Side-chain swaps in a minibinder against a bacterial mRNA interferase

Target, mRNA interferase: MKEQFDIWLVNLNPARGTEPGKIRPSVIIQTNLLNQVGHPSTLICPITSQISEDENILRVKVDQKETGLDQDSEILVDQIRALDNRRFLEKLGKISKEKALELQEKLKALMDF

Starting binder: SERQERAERIFFELLDIFLEKAKNAETEEEWEEAGDVMLPKIFENFELMKEEFPDFDQKKYRKLIFKADDEAQKLYKELLKRQ

This is the structural model for those sequences.
């Protein structure tokens, strides 16, 4: 069952404009109120292995243990997408409580909440 | 084991079907449908092998899926050029 702040491999194909494509990790940002009732789509932020050098509002750093993959990575906070549930392929892990709080704060800032 | 060998053979058959569908796609919708239909089947087979076979090399097989995804993206770009 998919839960908020889980990390999943998802199908983001095809890439369009500045939107990332490929099969890649993503973090679920959707409330469990929707996840628990089987809402047909799920809101996510993609994860990239292209690490920024400076701290910025659009990125949250996550380590290999959180992603379940062999590389350090960053959450792309501004690349929010709704995905059909068919696009969720493999559960990899869950971000830490500390990183979940950072992500929530950056999402609020991004949306002027 | 014979069961593990059969599961691995099915994995490669599913990858081949995925790439053949992507290669033969004539529209962007057909190309997307190849992934939407086949990737869940490939990952279901992958998860079954992960659960049933203690010696299953998850990293190797996941990399094979990523390599197929890369090839499918090349085929997508070729599709766009043909249009």
């Amino acid at each position: 069952m998919k839960e908020q702040f889980d990390i999943w491999l998802v199908n983001l194909n095809p890439a369009r404009g500045t939107e990332p494509g490929k099969i890649r990790p993503s973090v679920i940002i959707q409330t469990n109120l929707l996840n628990q009732v089987g809402h047909p789509s799920t809101l996510i932020c993609p994860i990239t292995s292209q690490i920024s050098e400076d701290e910025n509002i659009l990125r949250v750093k996550v380590d290999q243990k959180e992603t379940g993959l062999d590389q350090d990575s960053e959450i792309l906070v501004d690349q929010i997408r709704a995905l059909d549930n068919r696009r969720f392929l493999e559960k990899l892990g869950k971000i830490s409580k500390e990183k979940a709080l950072e992500l929530q704060e950056k999402l609020k800032a991004l949306m002027d909440f | 084991s014979e069961r593990q060998e059969r599961a691995e053979r099915i994995f490669f058959e599913l990858l081949d079907i995925f790439l053949e569908k992507a290669k033969n796609a004539e529209t962007e919708e057909e190309w997307e449908e190849a992934g939407d239909v086949m990737l869940p089947k490939i990952f279901e087979n992958f998860e079954l092998m992960k659960e049933e076979f203690p010696d299953f090399d998850q990293k190797k097989y996941r990399k094979l899926i990523f390599k197929a995804d890369d090839e499918a993206q090349k085929l997508y770009k070729e599709l766009l050029k043909r249009q």

All structures and outcomes here are computed predictions rather than measurements, so real binding may differ.

1. With E8→K + E32→I, predicted affinity rises over the starting binder, and this design becomes the baseline, the best so far, on which further swaps are made. Binder position 32 gives up a salt bridge to target R16 but still packs against target P14, whose nonpolar ring may suit isoleucine better. Position 8 has no steady target contact either way, and neither swap can be credited alone.

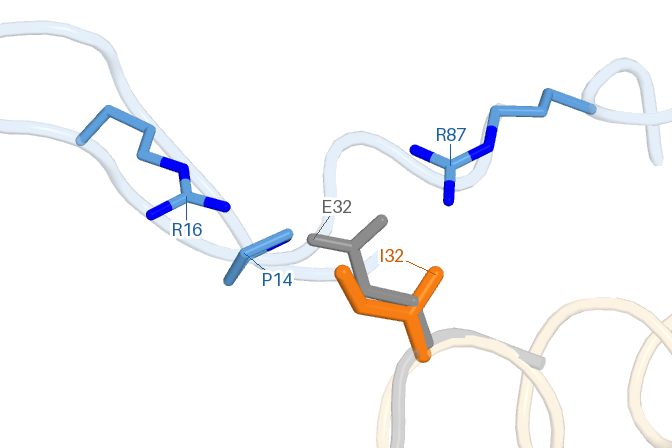
E32→I beside target P14, R16 and R87, with the old side chain gray, the new one orange and target residues blue. Dashes in these pictures mark polar contacts in a single prediction; a bond that most other predictions lack is treated as absent in the text.

2. G35→Y + D69→Y makes predicted affinity fall sharply. In the baseline, binder D69 hydrogen-bonds to target N13 and the backbone of I23, while binder G35 just grazes target N11. The tyrosines cannot be placed with confidence, so crowding by two bulky rings is only a plausible explanation.

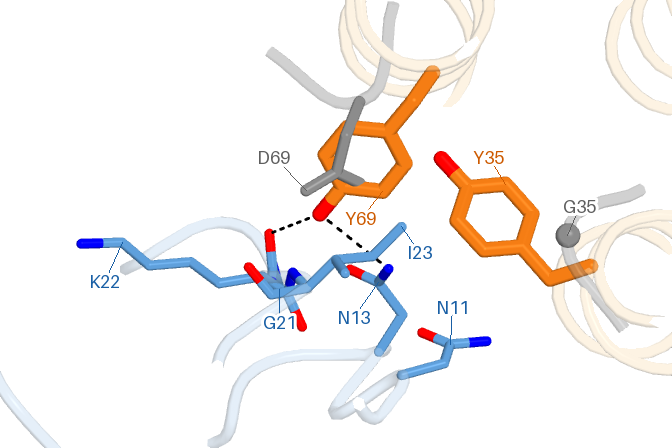
G35→Y and D69→Y near target N11, N13, K22 and I23.

3. R62→K + Q73→Y leaves predicted affinity about the same, so the baseline stays. Lysine preserves the salt bridge to target E90. Tyrosine loses the glutamine's hydrogen bond to target N13 but lies against P14 as well as K22, and binder E33 gains a salt bridge to target R86. Gains and losses may cancel.

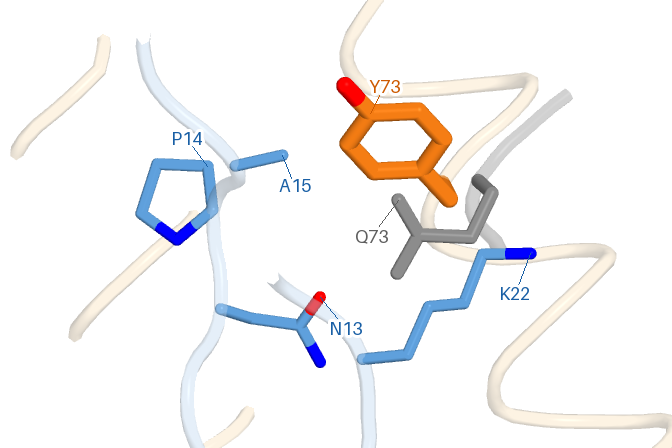
Q73→Y with target N13, P14, A15 and K22.

4. With E28→T + F66→Y, predicted affinity is lower. Threonine cannot keep the salt bridge from binder E28 to target R16. Binder F66 rests on target L9 and I23, whereas tyrosine keeps only L9, perhaps because its hydroxyl fits poorly on that nonpolar surface. Either loss could be responsible, and both swaps are dropped.

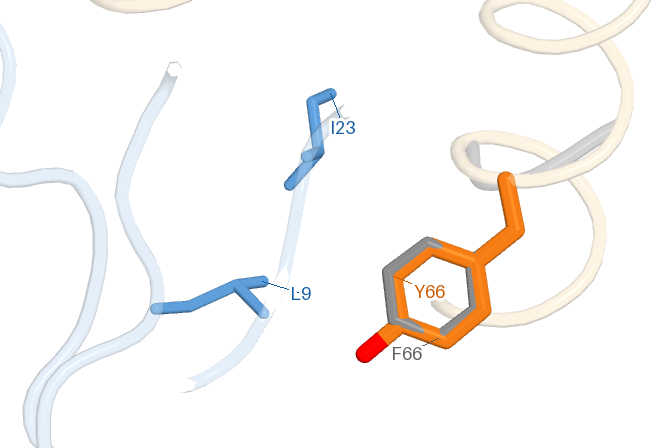
F66→Y next to target L9 and I23.

5. I10→E gives higher predicted affinity and joins the baseline. This position, in the binder's first helix, has no steady target contact before or after, so the contacts do not explain the gain. An indirect effect on helix arrangement or overall charge is possible.

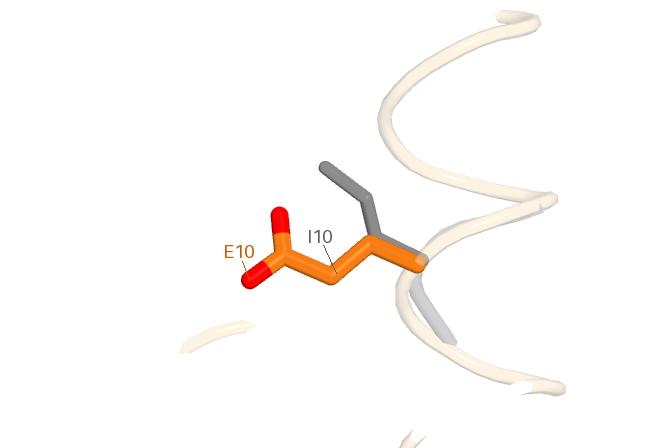
I10→E, with no target residue close enough to draw.

6. After E28→V + I65→H, the modelled interface deteriorates badly. The salt bridge to target R16 disappears again, and histidine loses the slight contact that binder I65 makes with target I23. Both designs that remove E28 fare worse, which suggests its charge is useful, although the larger drop here may owe something to the more polar residue at 65.

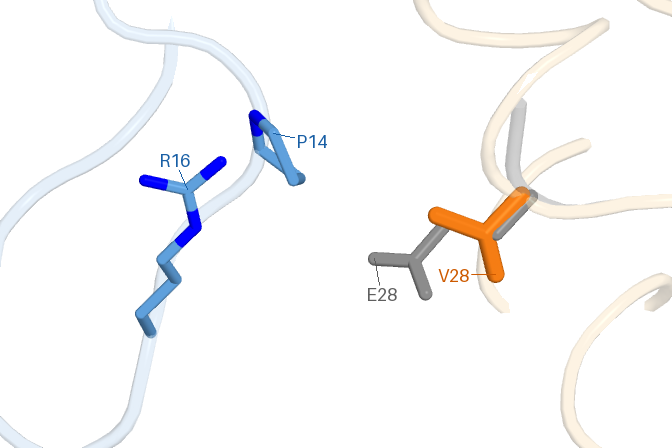
E28→V near target P14 and R16.

7. L39→E + F43→Y sends predicted affinity far lower. Binder L39, in the second helix, sits against target N11, I23 and L89. Glutamate loses N11 and puts a charge against two hydrophobic side chains, where shedding water is probably costly. Tyrosine keeps the contacts of binder F43 with target L9, L89 and E90, making position 39 the likelier cause.

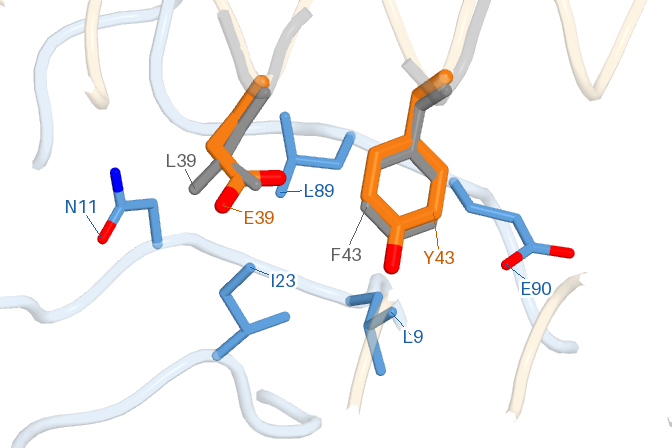
L39→E and F43→Y with target L9, N11, I23, L89 and E90.

8. For F43→W + D69→S, predicted affinity falls steeply. Tryptophan keeps the old packing and adds a hydrogen bond to target E90, but neighbouring binder L39 loses target L89. Serine still bonds to target N13, yet no longer reaches the I23 backbone or packs against K22 and I23. The shorter side chain, the larger ring or both may be to blame.

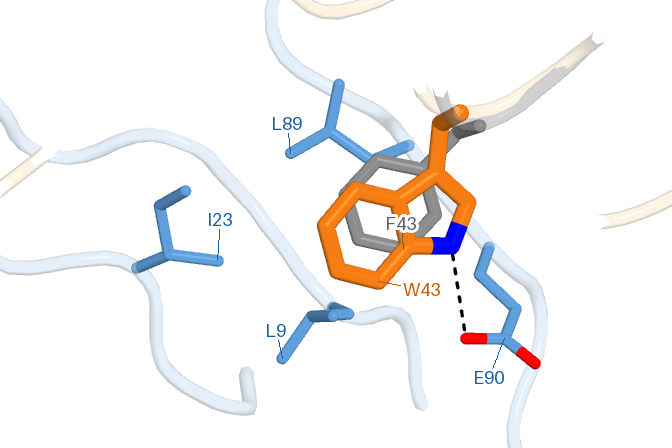
F43→W among target L9, I23, L89 and E90.

9. With L39→M + D69→Y, predicted affinity is much lower. Methionine only brushes target N11, I23 and L89, where leucine packs. Tyrosine finds a hydrogen bond to target N11 but loses the aspartate's bonds to N13 and the I23 backbone, and binder Q73 lets go of target N13 and K22. Every design replacing D69 has fared very poorly, though always alongside another swap.

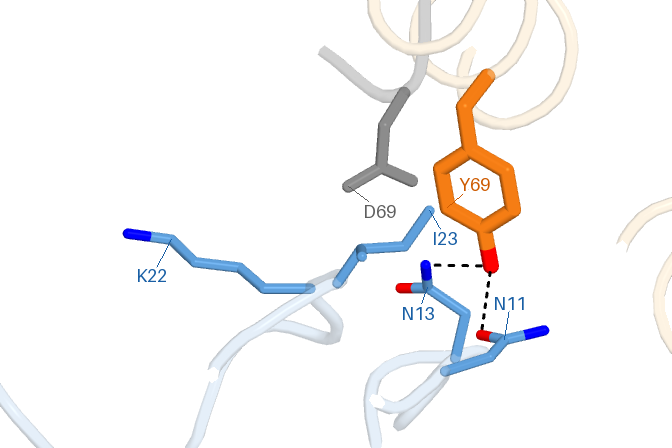
D69→Y beside target N11, N13, K22 and I23.

10. L39→A + F43→L lowers predicted affinity. Both side chains stay hydrophobic but shrink, and each now touches only target L89. Their contacts with target L9, N11, I23 and E90 are gone, suggesting that this patch needs enough bulk to cover it as well as nonpolar chemistry.

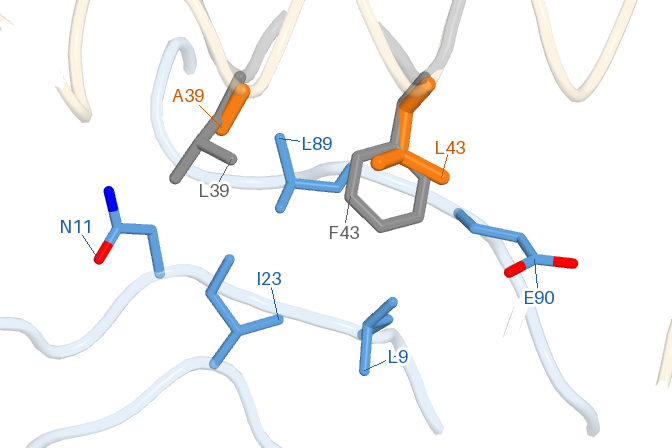
L39→A and F43→L facing target L9, N11, I23, L89 and E90.

11. After E47→H + Q73→D, predicted affinity is essentially unchanged, and neither swap is kept. Histidine packs against target E90 and removes a negative charge from beside it, but binder F46 and K50 lose their contacts with that residue. Aspartate stays against target K22 without the hydrogen bond to N13. Any relief of repulsion may be offset by these losses.

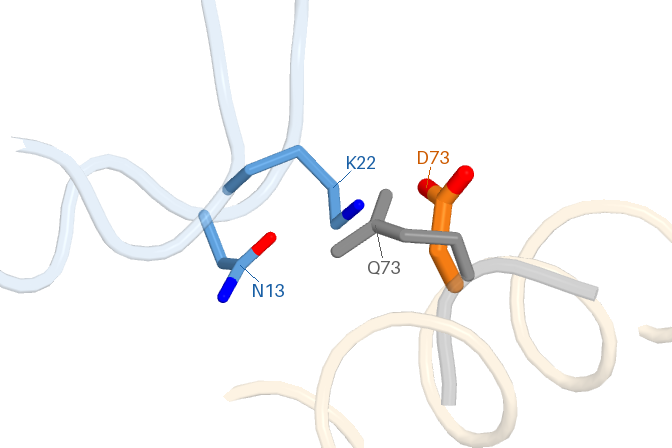
Q73→D with target N13 and K22.

12. With W31→F + R62→K, the modelled interface deteriorates. Binder W31 covers target loop residues N13 and P14, while the smaller phenylalanine makes no steady contact. Lysine retains the salt bridge to target E90 but loses the arginine's packing against L9. Since R62→K is tolerated in design 3, the missing tryptophan is the stronger suspect.

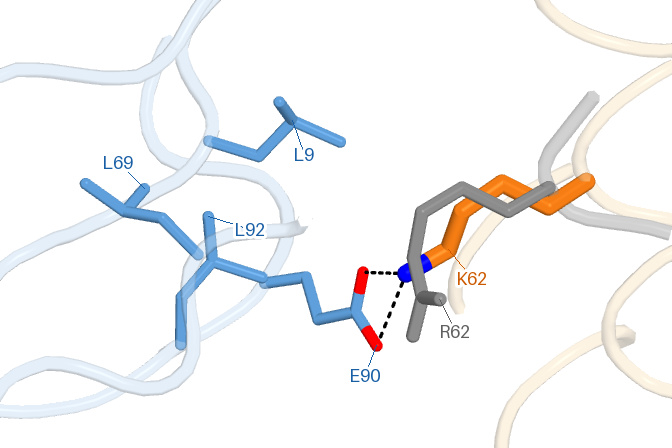
R62→K near target L9, L69, E90 and L92.

13. F43→Y + F46→M holds predicted affinity about level, and the baseline stands. Tyrosine again preserves packing against target L9, L89 and E90. Methionine only grazes target E90, which loses its salt bridge to binder K50 but gains a hydrogen bond from binder Q58. Tolerance of tyrosine here supports L39→E as the main problem in design 7.

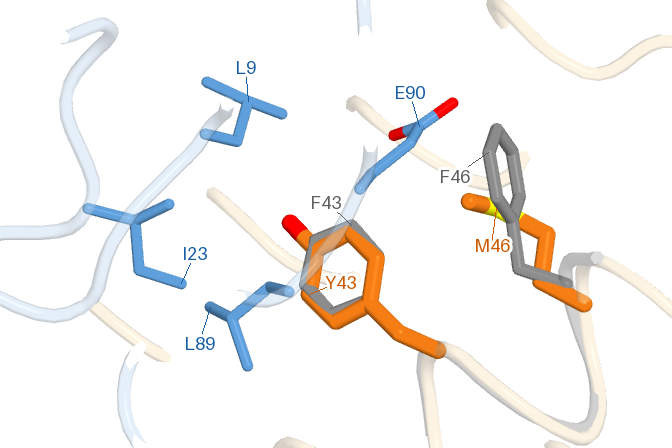
F43→Y and F46→M with target L9, I23, L89 and E90.

14. F43→M + D70→E makes little difference to predicted affinity and is not carried forward. Methionine keeps target L89 and E90 but loses L9, and the glutamate fails to keep the salt bridge from binder D70 to target K22. Neither that bridge nor an aromatic ring at binder position 43 appears essential.

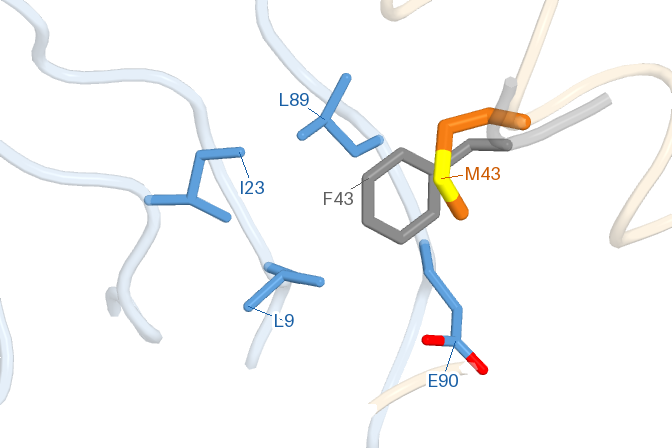
F43→M beside target L9, I23, L89 and E90.

15. With E2→L, predicted affinity stays about where it is. The position lies at the start of the binder's first helix, and neither residue makes steady contact with the target, which fits the neutral result. The baseline keeps E2.

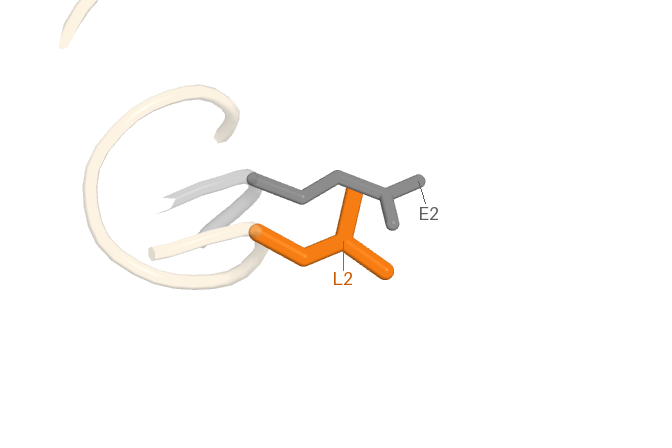
E2→L, with no target residue near enough to show.

16. N45→V brings no clear change in predicted affinity, so N45 remains. Although the binder's second helix supplies much of the interface, neither the polar asparagine nor the nonpolar valine engages the target from this position.

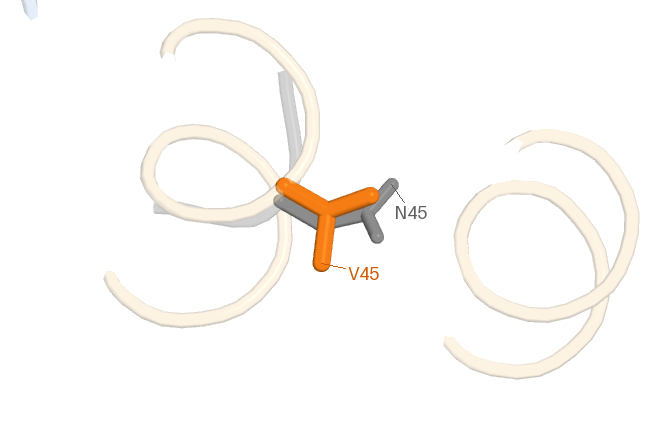
N45→V, with no target residue within drawing range.

17. With F18→W + K81→A, the modelled interface improves, and both swaps enter the baseline. From the binder's first helix, tryptophan just reaches target I23, whereas phenylalanine has no steady contact. It may extend the hydrophobic patch, but so light a touch is thin evidence. Binder position 81 stays off the target, and its contribution cannot be separated.

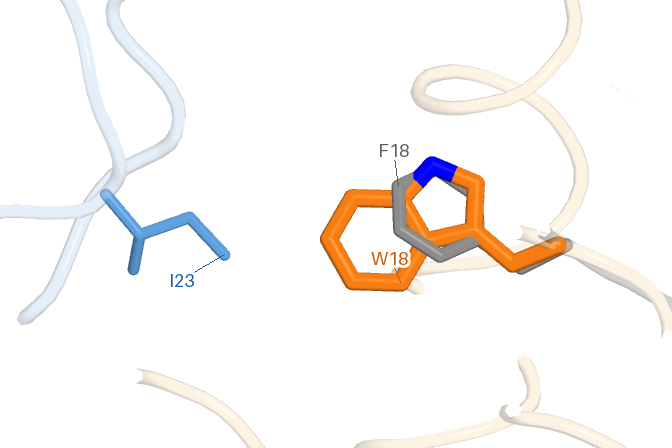
F18→W next to target I23.

18. On R62→E + Q73→Y, predicted affinity falls. Reversing the charge at binder position 62 replaces a salt bridge to target E90 with a carboxylate close to both target D70 and E90, and binder K63 loses its bridge to target D70. Tyrosine again gives up the bond to target N13, but that is tolerated in design 3, so repulsion is the likelier cause.

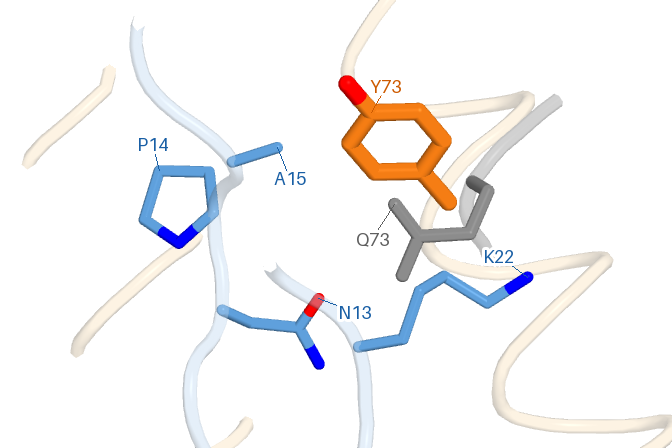
Q73→Y near target N13, P14, A15 and K22.

19. K63→A leaves predicted affinity much the same and is not adopted. Alanine removes a salt bridge to target D70, so this single swap suggests the pair contributes little, perhaps because binder K59 also pairs with that aspartate.

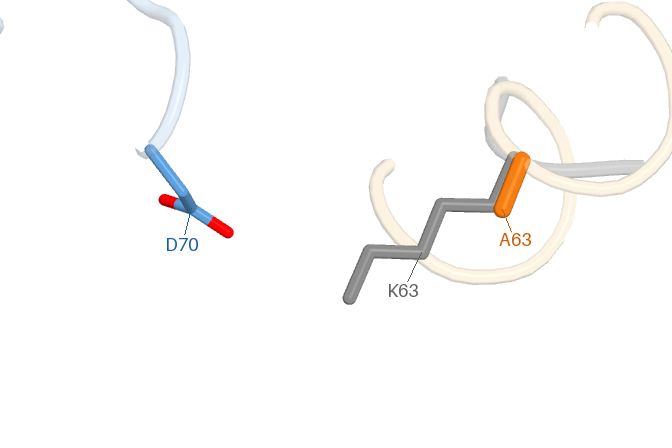
K63→A beside target D70.

The best overall is design 17, which carries E8→K + I10→E + F18→W + E32→I + K81→A. Its predicted affinity is far higher than the starting binder's, and its interface is modelled with confidence.

Final binder: SERQERAKREFFELLDIWLEKAKNAETEEEWIEAGDVMLPKIFENFELMKEEFPDFDQKKYRKLIFKADDEAQKLYKELLARQ

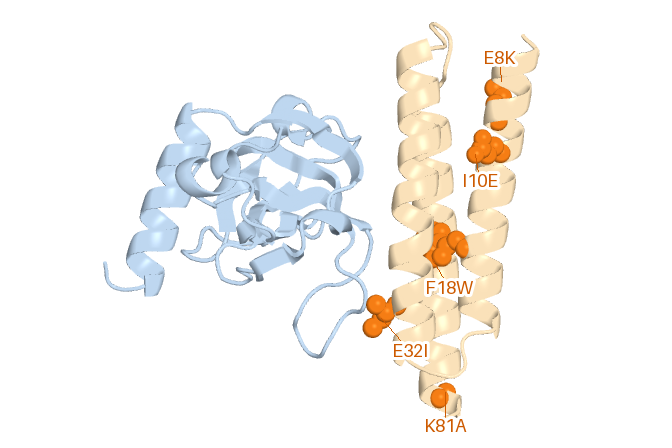
The whole final complex, with the target pale blue, the binder pale orange and side chains that differ from the start as orange spheres.

For this target, the predictions favor hydrophobic cover over target L9, I23 and L89, supplied by binder L39, F43 and F66. Leucine looks best at 39, where designs with a charged, smaller or more flexible residue all fare worse. Position 43 can accept tyrosine or methionine. Beside this patch, they favor binder D69 for its hydrogen bonds to target N13 and the I23 backbone, and a large ring at binder 31 over target N13 and P14. Most of these preferences are inferred from paired swaps.

Around the edge, the predictions favor a positive residue at binder 62 facing target E90 and a negative one at binder 28 facing target R16, while binder 63, 70 and 73 are more forgiving. The gains come with swaps that leave the central contact residues in place, including a nonpolar residue at binder 32 against target P14. The things to avoid are charge in the hydrophobic patch, shrinking the side chains that cover it, replacing binder D69, and an acid at binder 62.